User: Which surface does this nanobody cover on its target, an Arm DNA-binding domain-containing protein from Bacteroidota?

Target sequence: MRTDSTLGINFFVRKKRNDPSIYDIYVRITVKKERAEISIKRDIPVCKWDKIRGKAFPTSRTMEDLNAYLDTVYGEILNFHRELHMERSSIRLGGTGEDMGY

Starting nanobody: QVQLVESGGGLVQAGGSLRLSCAASGYISDYWFFGWFRQAPGKEREGVAAMFLRFDLMLYADSVKGRFTISRDKGKNTVYLQMDSLKPEDTATYYCAASRLYYGSGGNRQWGQGTQVTVSS

Here is the predicted structure of the unmutated complex.
Amino acid sequence: MRTDSTLGINFFVRKKRNDPSIYDIYVRITVKKERAEISIKRDIPVCKWDKIRGKAFPTSRTMEDLNAYLDTVYGEILNFHRELHMERSSIRLGGTGEDMGY
Amino acid sequence: QVQLVESGGGLVQAGGSLRLSCAASGYISDYWFFGWFRQAPGKEREGVAAMFLRFDLMLYADSVKGRFTISRDKGKNTVYLQMDSLKPEDTATYYCAASRLYYGSGGNRQWGQGTQVTVSS
Repeated sequence: MRTDSTLGINFFVRKKRNDPSIYDIYVRITVKKERAEISIKRDIPVCKWDKIRGKAFPTSRTMEDLNAYLDTVYGEILNFHRELHMERSSIRLGGTGEDMGY
Repeated sequence: QVQLVESGGGLVQAGGSLRLSCAASGYISDYWFFGWFRQAPGKEREGVAAMFLRFDLMLYADSVKGRFTISRDKGKNTVYLQMDSLKPEDTATYYCAASRLYYGSGGNRQWGQGTQVTVSS
């Protein structure tokens, strides 16, 4: 059971409900068998998202700035995971990733 | 810069409840999360609960999930830790912490002075 505190952090996208040319960006956080999916309140044209790498294609300053924001989100979650001493104790997700609506 | 002031610690019997408060003052707009940490004598400080301010995300240590609840009052810049079903093992000094989004020299985290929680059997 020593591996049950593994943290997963993955960015993914969903097409905006009323505009299929736009993705809304989410983060999936996984701890053990639990996960939360949370809007990061950013969107991106579907053609500018790299689904394989889970980030924007870095083709403009705006896309590079978005990727920097994604890196900040990732780093803060990872830093807190380390502070909870994940290797010696389990953590559980307390909040739910809720769709913020349309 | 933010100043963090904890309150609400004390002595309580096992099975009891306490509510810790962490009042934040100063420039808070660059902060990404508030969290609660604890340290018992002779042990490393450990995270208890965190709230990420830009997401609706809370994380809990497994030892406290279902018993502790982090929440906040946006109007007062105050974060709470409701601690229910307290056990002697929860005895520790509890610290509030906040982290900034932006880099500065030194650490990214501001800490309160701590408040003692003692749970007797």

Model: The site spans a helix, two strands and nearby loops, mixing hydrophobic and charged side chains. All structures and binding effects here are computed, not measured. Numbering is sequential along each chain, with no antibody scheme. Mutations are always in the nanobody, and the reference is the best design so far.

User: Does Arg54Glu + Tyr102Gly cost any predicted binding against the start?

Model: No, it gains, and this mutant becomes the reference. The start has no reliable pose. Now Glu54 in CDR2 forms a salt bridge with target Arg42 and a hydrogen bond to Tyr69, while Gly102 in CDR3 grazes target Thr72. Replacing a positive charge near an arginine plausibly helps, though neither mutation is tested alone.

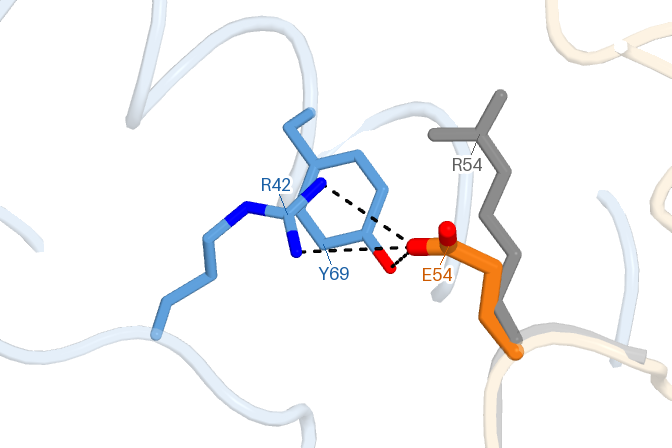
Arg54Glu beside target Arg42 and Tyr69, with the old side chain gray, the new one orange and target residues blue. Here and below, any dashes link polar atoms that lie close in one sampled model; the text goes by what most predictions agree on, which may be fewer bonds.

User: Rank Phe52Trp + Gly102Phe + Gly104Asn + Arg109His against the reference.

Model: The reference is predicted to bind far more strongly, and the mutant cannot be placed with confidence. In the reference, Phe52 rests on target Glu76, Ile77 and Phe80, the glycines skim the helix, and Arg109 pairs with target Glu83. Added bulk or lost charge could each be responsible.

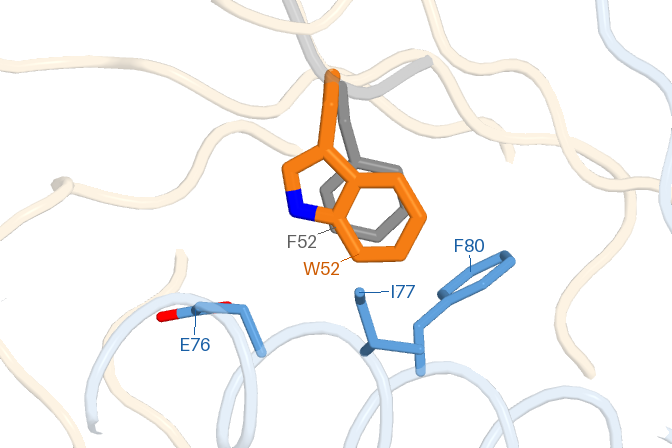
Phe52Trp overlaid on the reference pose, near target Glu76, Ile77 and Phe80.

User: Is Phe33Trp + Glu54Asp + Leu59Ile + Leu101Arg a gain, a loss or neutral?

Model: Neutral in the predictions, so the reference stays. Trp33 in CDR1 keeps target Phe80 and adds a hydrogen bond to Glu76, while Ile59 preserves packing on target Phe80 and Ile91. The shorter Asp54 loses the bridge to target Arg42, and Arg101 gives up target Tyr69 and Thr72. These effects may cancel.

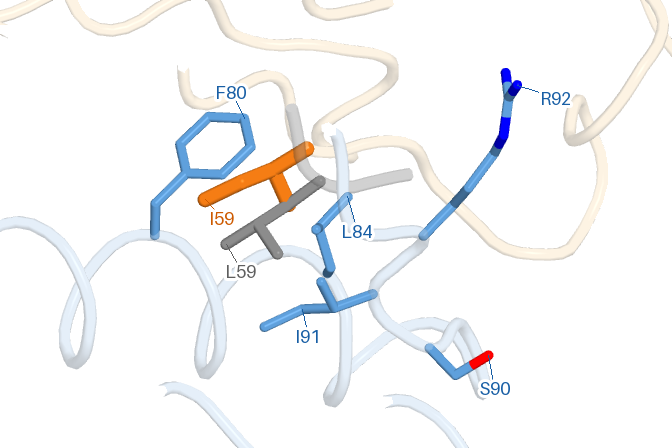
Leu59Ile among target Phe80, Leu84, Ile91 and Arg92.

User: True or false: Phe33Leu + Tyr103Phe strengthens predicted binding.

Model: False; it gets weaker, and no dependable pose emerges. In the reference, Phe33 lies against target Phe80, while Tyr103 in CDR3 has no lasting contact. That makes position 33 the likelier cause.

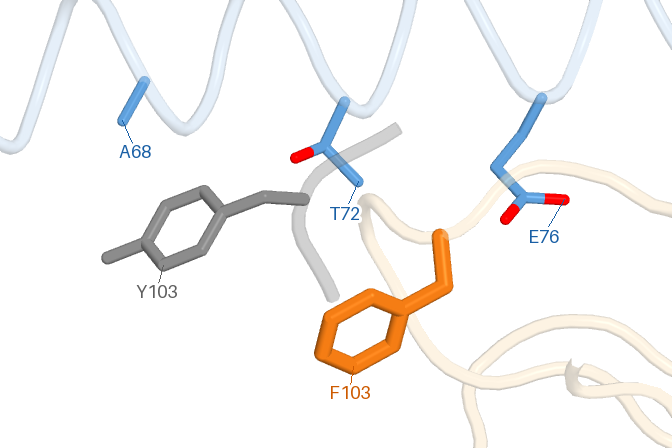
Tyr103Phe overlaid on the reference pose, near target Ala68, Thr72 and Glu76.

User: What is the impact of Phe33Leu + Gly104Ala?

Model: Predicted binding decreases, again with an uncertain pose. Gly104 only brushes target Glu76 in the reference. Suspicion falls on the shared Phe33Leu, although it never appears alone. Neither of these two mutants is kept.

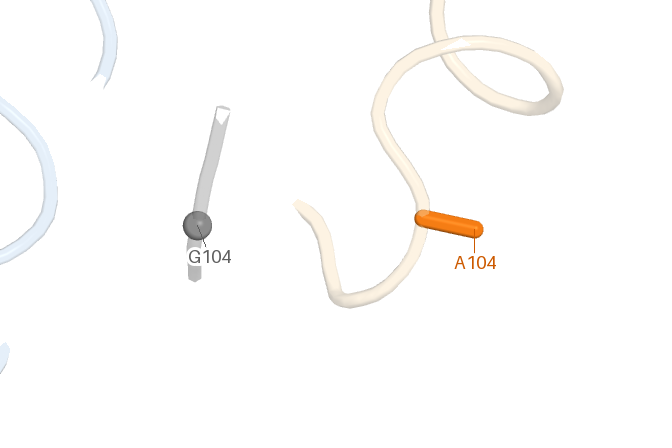
Gly104Ala overlaid on the reference pose, with no target residue near enough to draw.

User: Does Met58Leu + Ser99Lys cost us anything?

Model: No, predicted binding improves, making this the new reference. Ser99 in CDR3 hardly reaches target Glu76, whereas the longer, positive Lys99 packs against it and forms a salt bridge. Leu58 in CDR2 keeps target Gly95 but loses Gly94 and a backbone hydrogen bond with Arg92. The new charge pair is the likelier benefit.

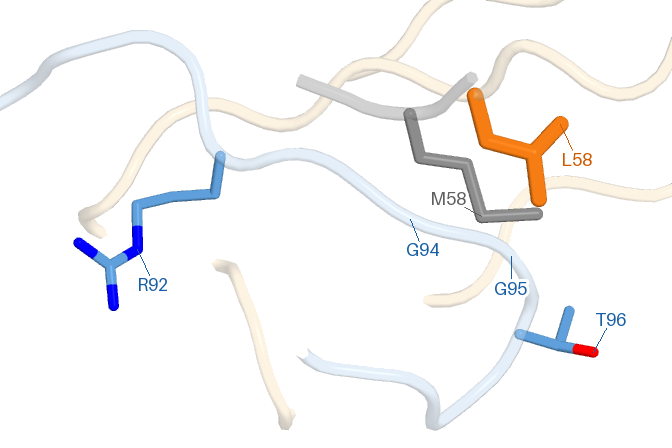
Met58Leu beside target Arg92, Gly94, Gly95 and Thr96.

User: Which binds more strongly, Ala50Pro + Phe55Ile or the reference?

Model: The reference, by a wide predicted margin; the mutant has no trustworthy pose. In the reference CDR2, Ala50 touches target Phe80, and Phe55 covers target Ile40 and Val73. Proline may distort the strand, or the branched isoleucine may fit that patch poorly.

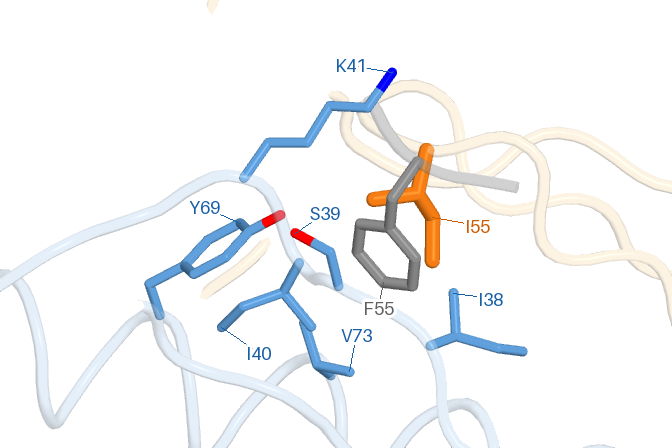
Phe55Ile overlaid on the reference pose, near target Ile38, Ile40, Tyr69 and Val73.

User: Label Glu54Asp + Tyr103Trp as gain, loss or neutral.

Model: A predicted loss, which the contacts do not readily explain. Asp54 retains the bridge to target Arg42 and adds a hydrogen bond to Tyr69, while position 103 still has no steady partner. Elsewhere, binder Trp32 gains packing as Tyr31, Phe52 and Lys99 lose some.

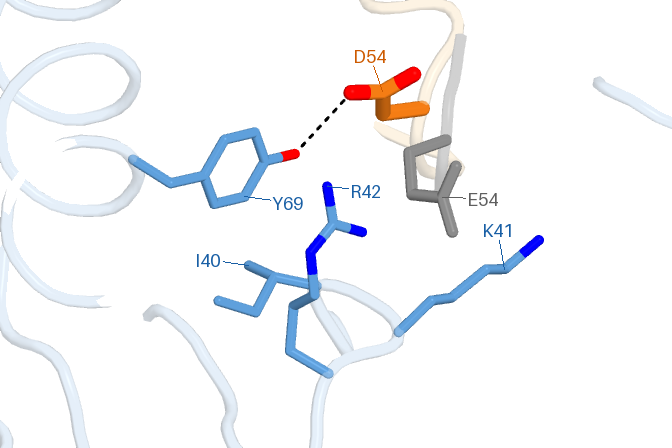
Glu54Asp near target Lys41, Arg42 and Tyr69.

User: True or false: Phe33Ser + Phe55Met + Asp56Gly + Arg100Asp strengthens binding.

Model: True, predicted binding improves, and all four carry forward in a shifted pose. Ser33 hydrogen bonds to target Glu76, where phenylalanine only packed. Flexible Met55 keeps target Ile40 and Val73 and adds Ile38. Asp56 merely grazed target Ile38, but Gly56 makes a backbone hydrogen bond with target Gly94, perhaps through glycine's extra freedom. Position 100 has no steady contact either way. No single mutation can take the credit.

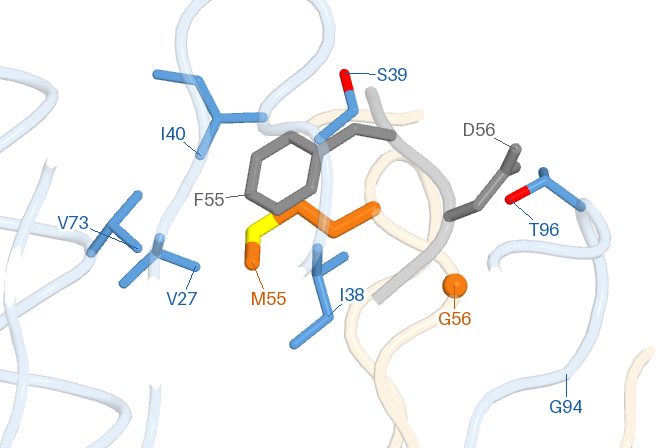
Phe55Met and Asp56Gly near target Ile38, Ile40, Val73 and Gly94.

User: How does Ala50Trp + Leu58Phe affect binding strength?

Model: It is predicted to decrease. Trp50 still touches target Phe80, but the pose moves, and the backbone hydrogen bond at position 58 switches from target Arg92 to Gly94. Despite new backbone bonds elsewhere, binder Ser33 loses target Glu76, and binder Phe52 loses target Phe80. The larger rings may push the nanobody out of its seat.

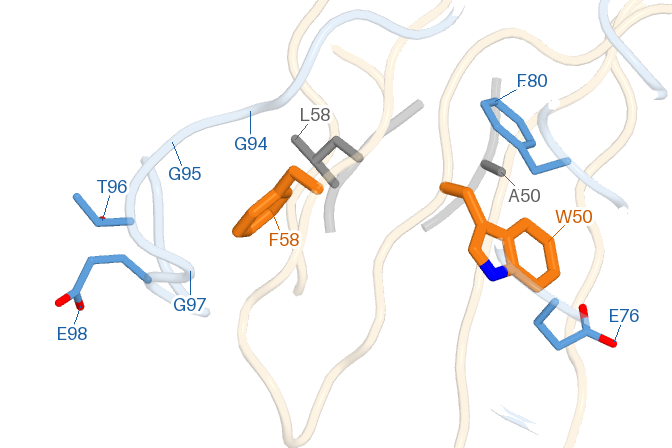
Ala50Trp and Leu58Phe near target Glu76, Phe80, Gly94 and Gly97.

User: Does Leu58Met alone cost anything?

Model: No, predicted binding holds, and Leu58 stays. Both residues form the backbone hydrogen bond with target Arg92 and pack on Arg92 and Gly94; methionine also touches Leu93. The main chain may matter more here than the choice between these similar side chains.

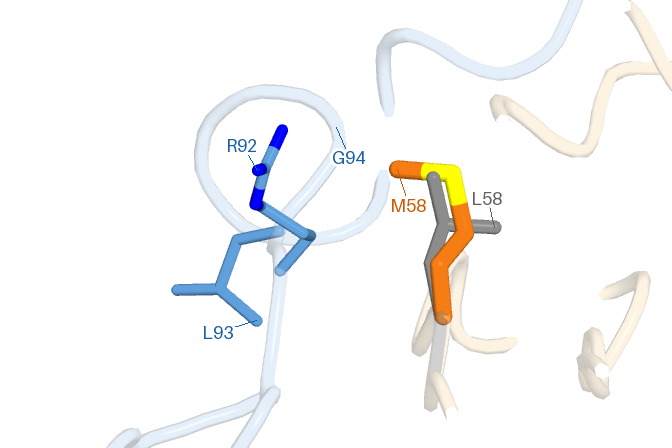
Leu58Met beside target Arg92, Leu93 and Gly94.

User: Rank Tyr31Thr against the reference.

Model: The mutant is predicted to be stronger and becomes the reference. Tyr31 in CDR1 leans on target Arg42, whereas Thr31 packs on target Tyr69. This mutation stands alone, so the gain is its own. The smaller side chain may simply fit this edge better.

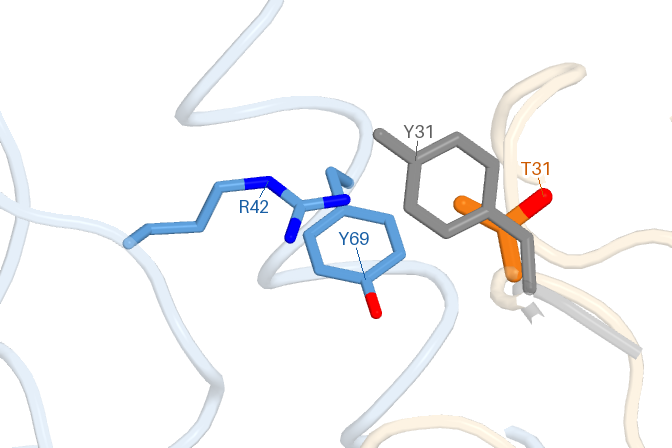
Tyr31Thr near target Arg42 and Tyr69.

User: Gain, loss or neutral for Asp30Asn + Leu57Ile?

Model: A large predicted loss. Position 30 has no steady contact with either side chain. Leu57 in CDR2 reaches target Ile29 and Ile77, but Ile57 trades both for Ile38. Branching closer to the backbone may spoil the fit, although the charge removed at position 30 could also matter.

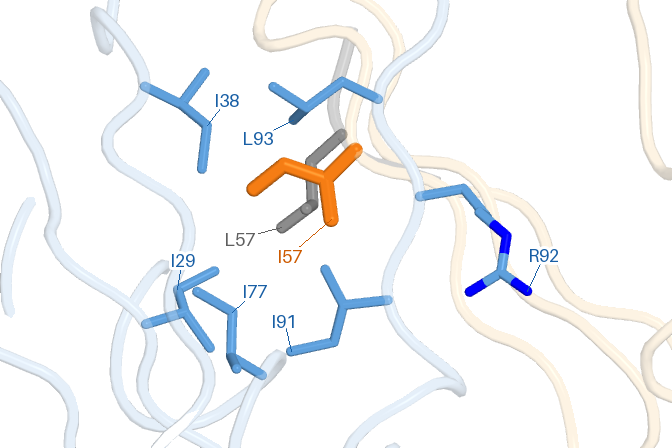
Leu57Ile among target Ile29, Ile38, Ile77 and Leu93.

User: True or false: Ile28Val strengthens binding.

Model: False; predicted binding is essentially unchanged, and Ile28 stays. Neither side chain at this CDR1 position engages the target consistently, so trimming a methyl group probably goes unnoticed.

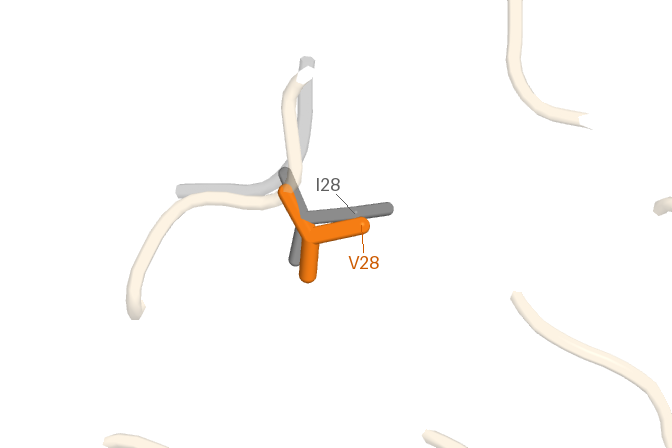
Ile28Val, with no target residue within drawing range.

User: What does Gly106Ser do to binding strength?

Model: It is predicted to be unaffected, so Gly106 remains. This CDR3 position makes no lasting target contact before or after, leaving the added hydroxyl without a partner there.

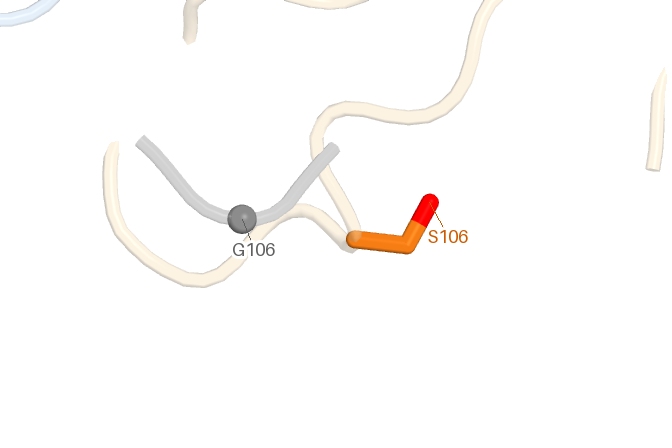
Gly106Ser with the reference overlaid on the mutant's pose, and no target residue close enough to show.

User: Does Leu57Phe + Gly104Thr cost us binding?

Model: Yes, some predicted binding is lost. Phe57 keeps target Ile29 and Ile77 and adds Ile38 and Leu93, yet binder Gly56 and Leu58 lose their backbone hydrogen bonds to target Gly94 and Arg92. Thr104 drops glycine's faint contact with target Ala68 and Thr72. The ring may gain packing at the price of prying the backbones apart.

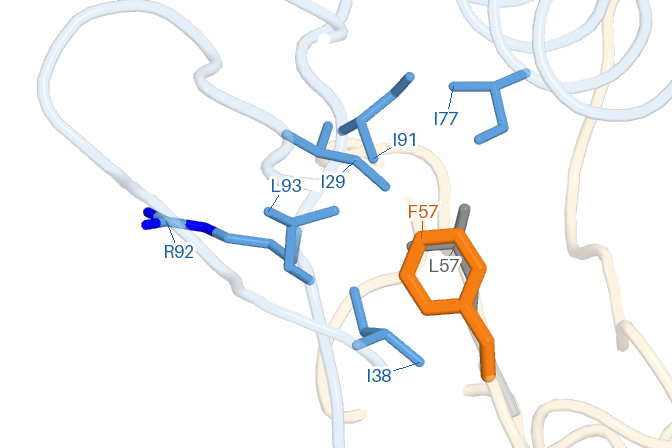
Leu57Phe among target Ile29, Ile38, Ile77 and Leu93.

User: How does Phe52Leu + Leu59Glu rank against the reference?

Model: The reference is predicted to bind more strongly. Leu52 only skims target Glu76, Ile77 and Phe80, which phenylalanine covers. Glu59 abandons leucine's packing on target Phe80, Met86 and Ile91, and a charge probably suits that greasy patch poorly. The pose shifts, and the backbone bonds to target Arg92 and Gly94 disappear.

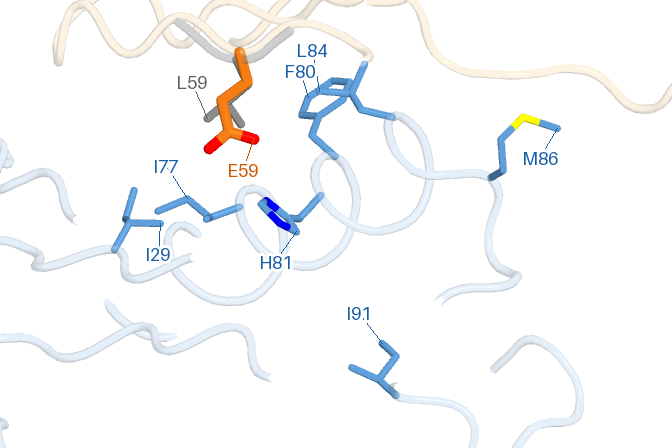
Leu59Glu near target Phe80, Leu84, Met86 and Ile91.

User: Which design is best overall?

Model: The one carrying Tyr31Thr + Phe33Ser + Arg54Glu + Phe55Met + Asp56Gly + Met58Leu + Ser99Lys + Arg100Asp + Tyr102Gly. It is predicted to bind far better than the start, with a confidently modelled interface.

Its sequence: QVQLVESGGGLVQAGGSLRLSCAASGYISDTWSFGWFRQAPGKEREGVAAMFLEMGLLLYADSVKGRFTISRDKGKNTVYLQMDSLKPEDTATYYCAAKDLGYGSGGNRQWGQGTQVTVSS

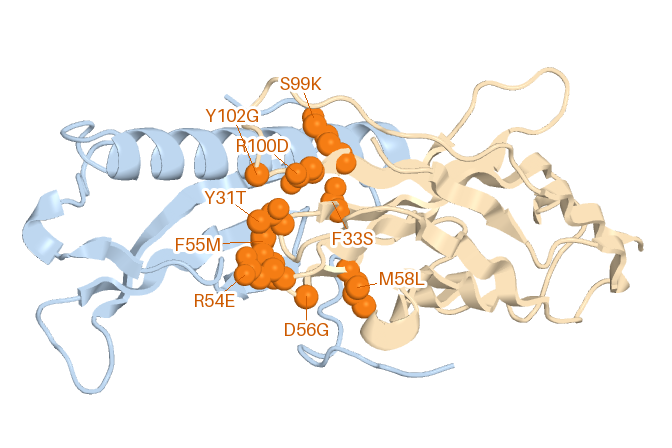
The final complex, with the target pale blue, the binder pale orange and side chains that differ from the start as orange spheres.

User: What does this target want from a binder?

Model: The predictions favor a well-fitted hydrophobic CDR2: small Ala50 and aromatic Phe52 on target Phe80, flexible Met55 on target Ile38, Ile40 and Val73, Leu57 on target Ile29 and Ile77, and Leu59 on target Phe80, Met86 and Ile91. Binder Gly56 and Leu58 bond to the target backbone at Gly94 and Arg92, and framework residues 60 to 65 extend the contact along that loop.

Around this core, they favor complementary polar groups: Glu54 for target Arg42, Lys99 and Ser33 for target Glu76, and Arg109 for target Glu76 and Glu83. Compact Thr31 suits target Tyr69.

They disfavor mutants carrying proline or tryptophan at binder position 50, leucine at 33, isoleucine at 55, replacements for Phe52 or Leu57, or an acid at 59. Each comes with other mutations, so individual blame remains an inference.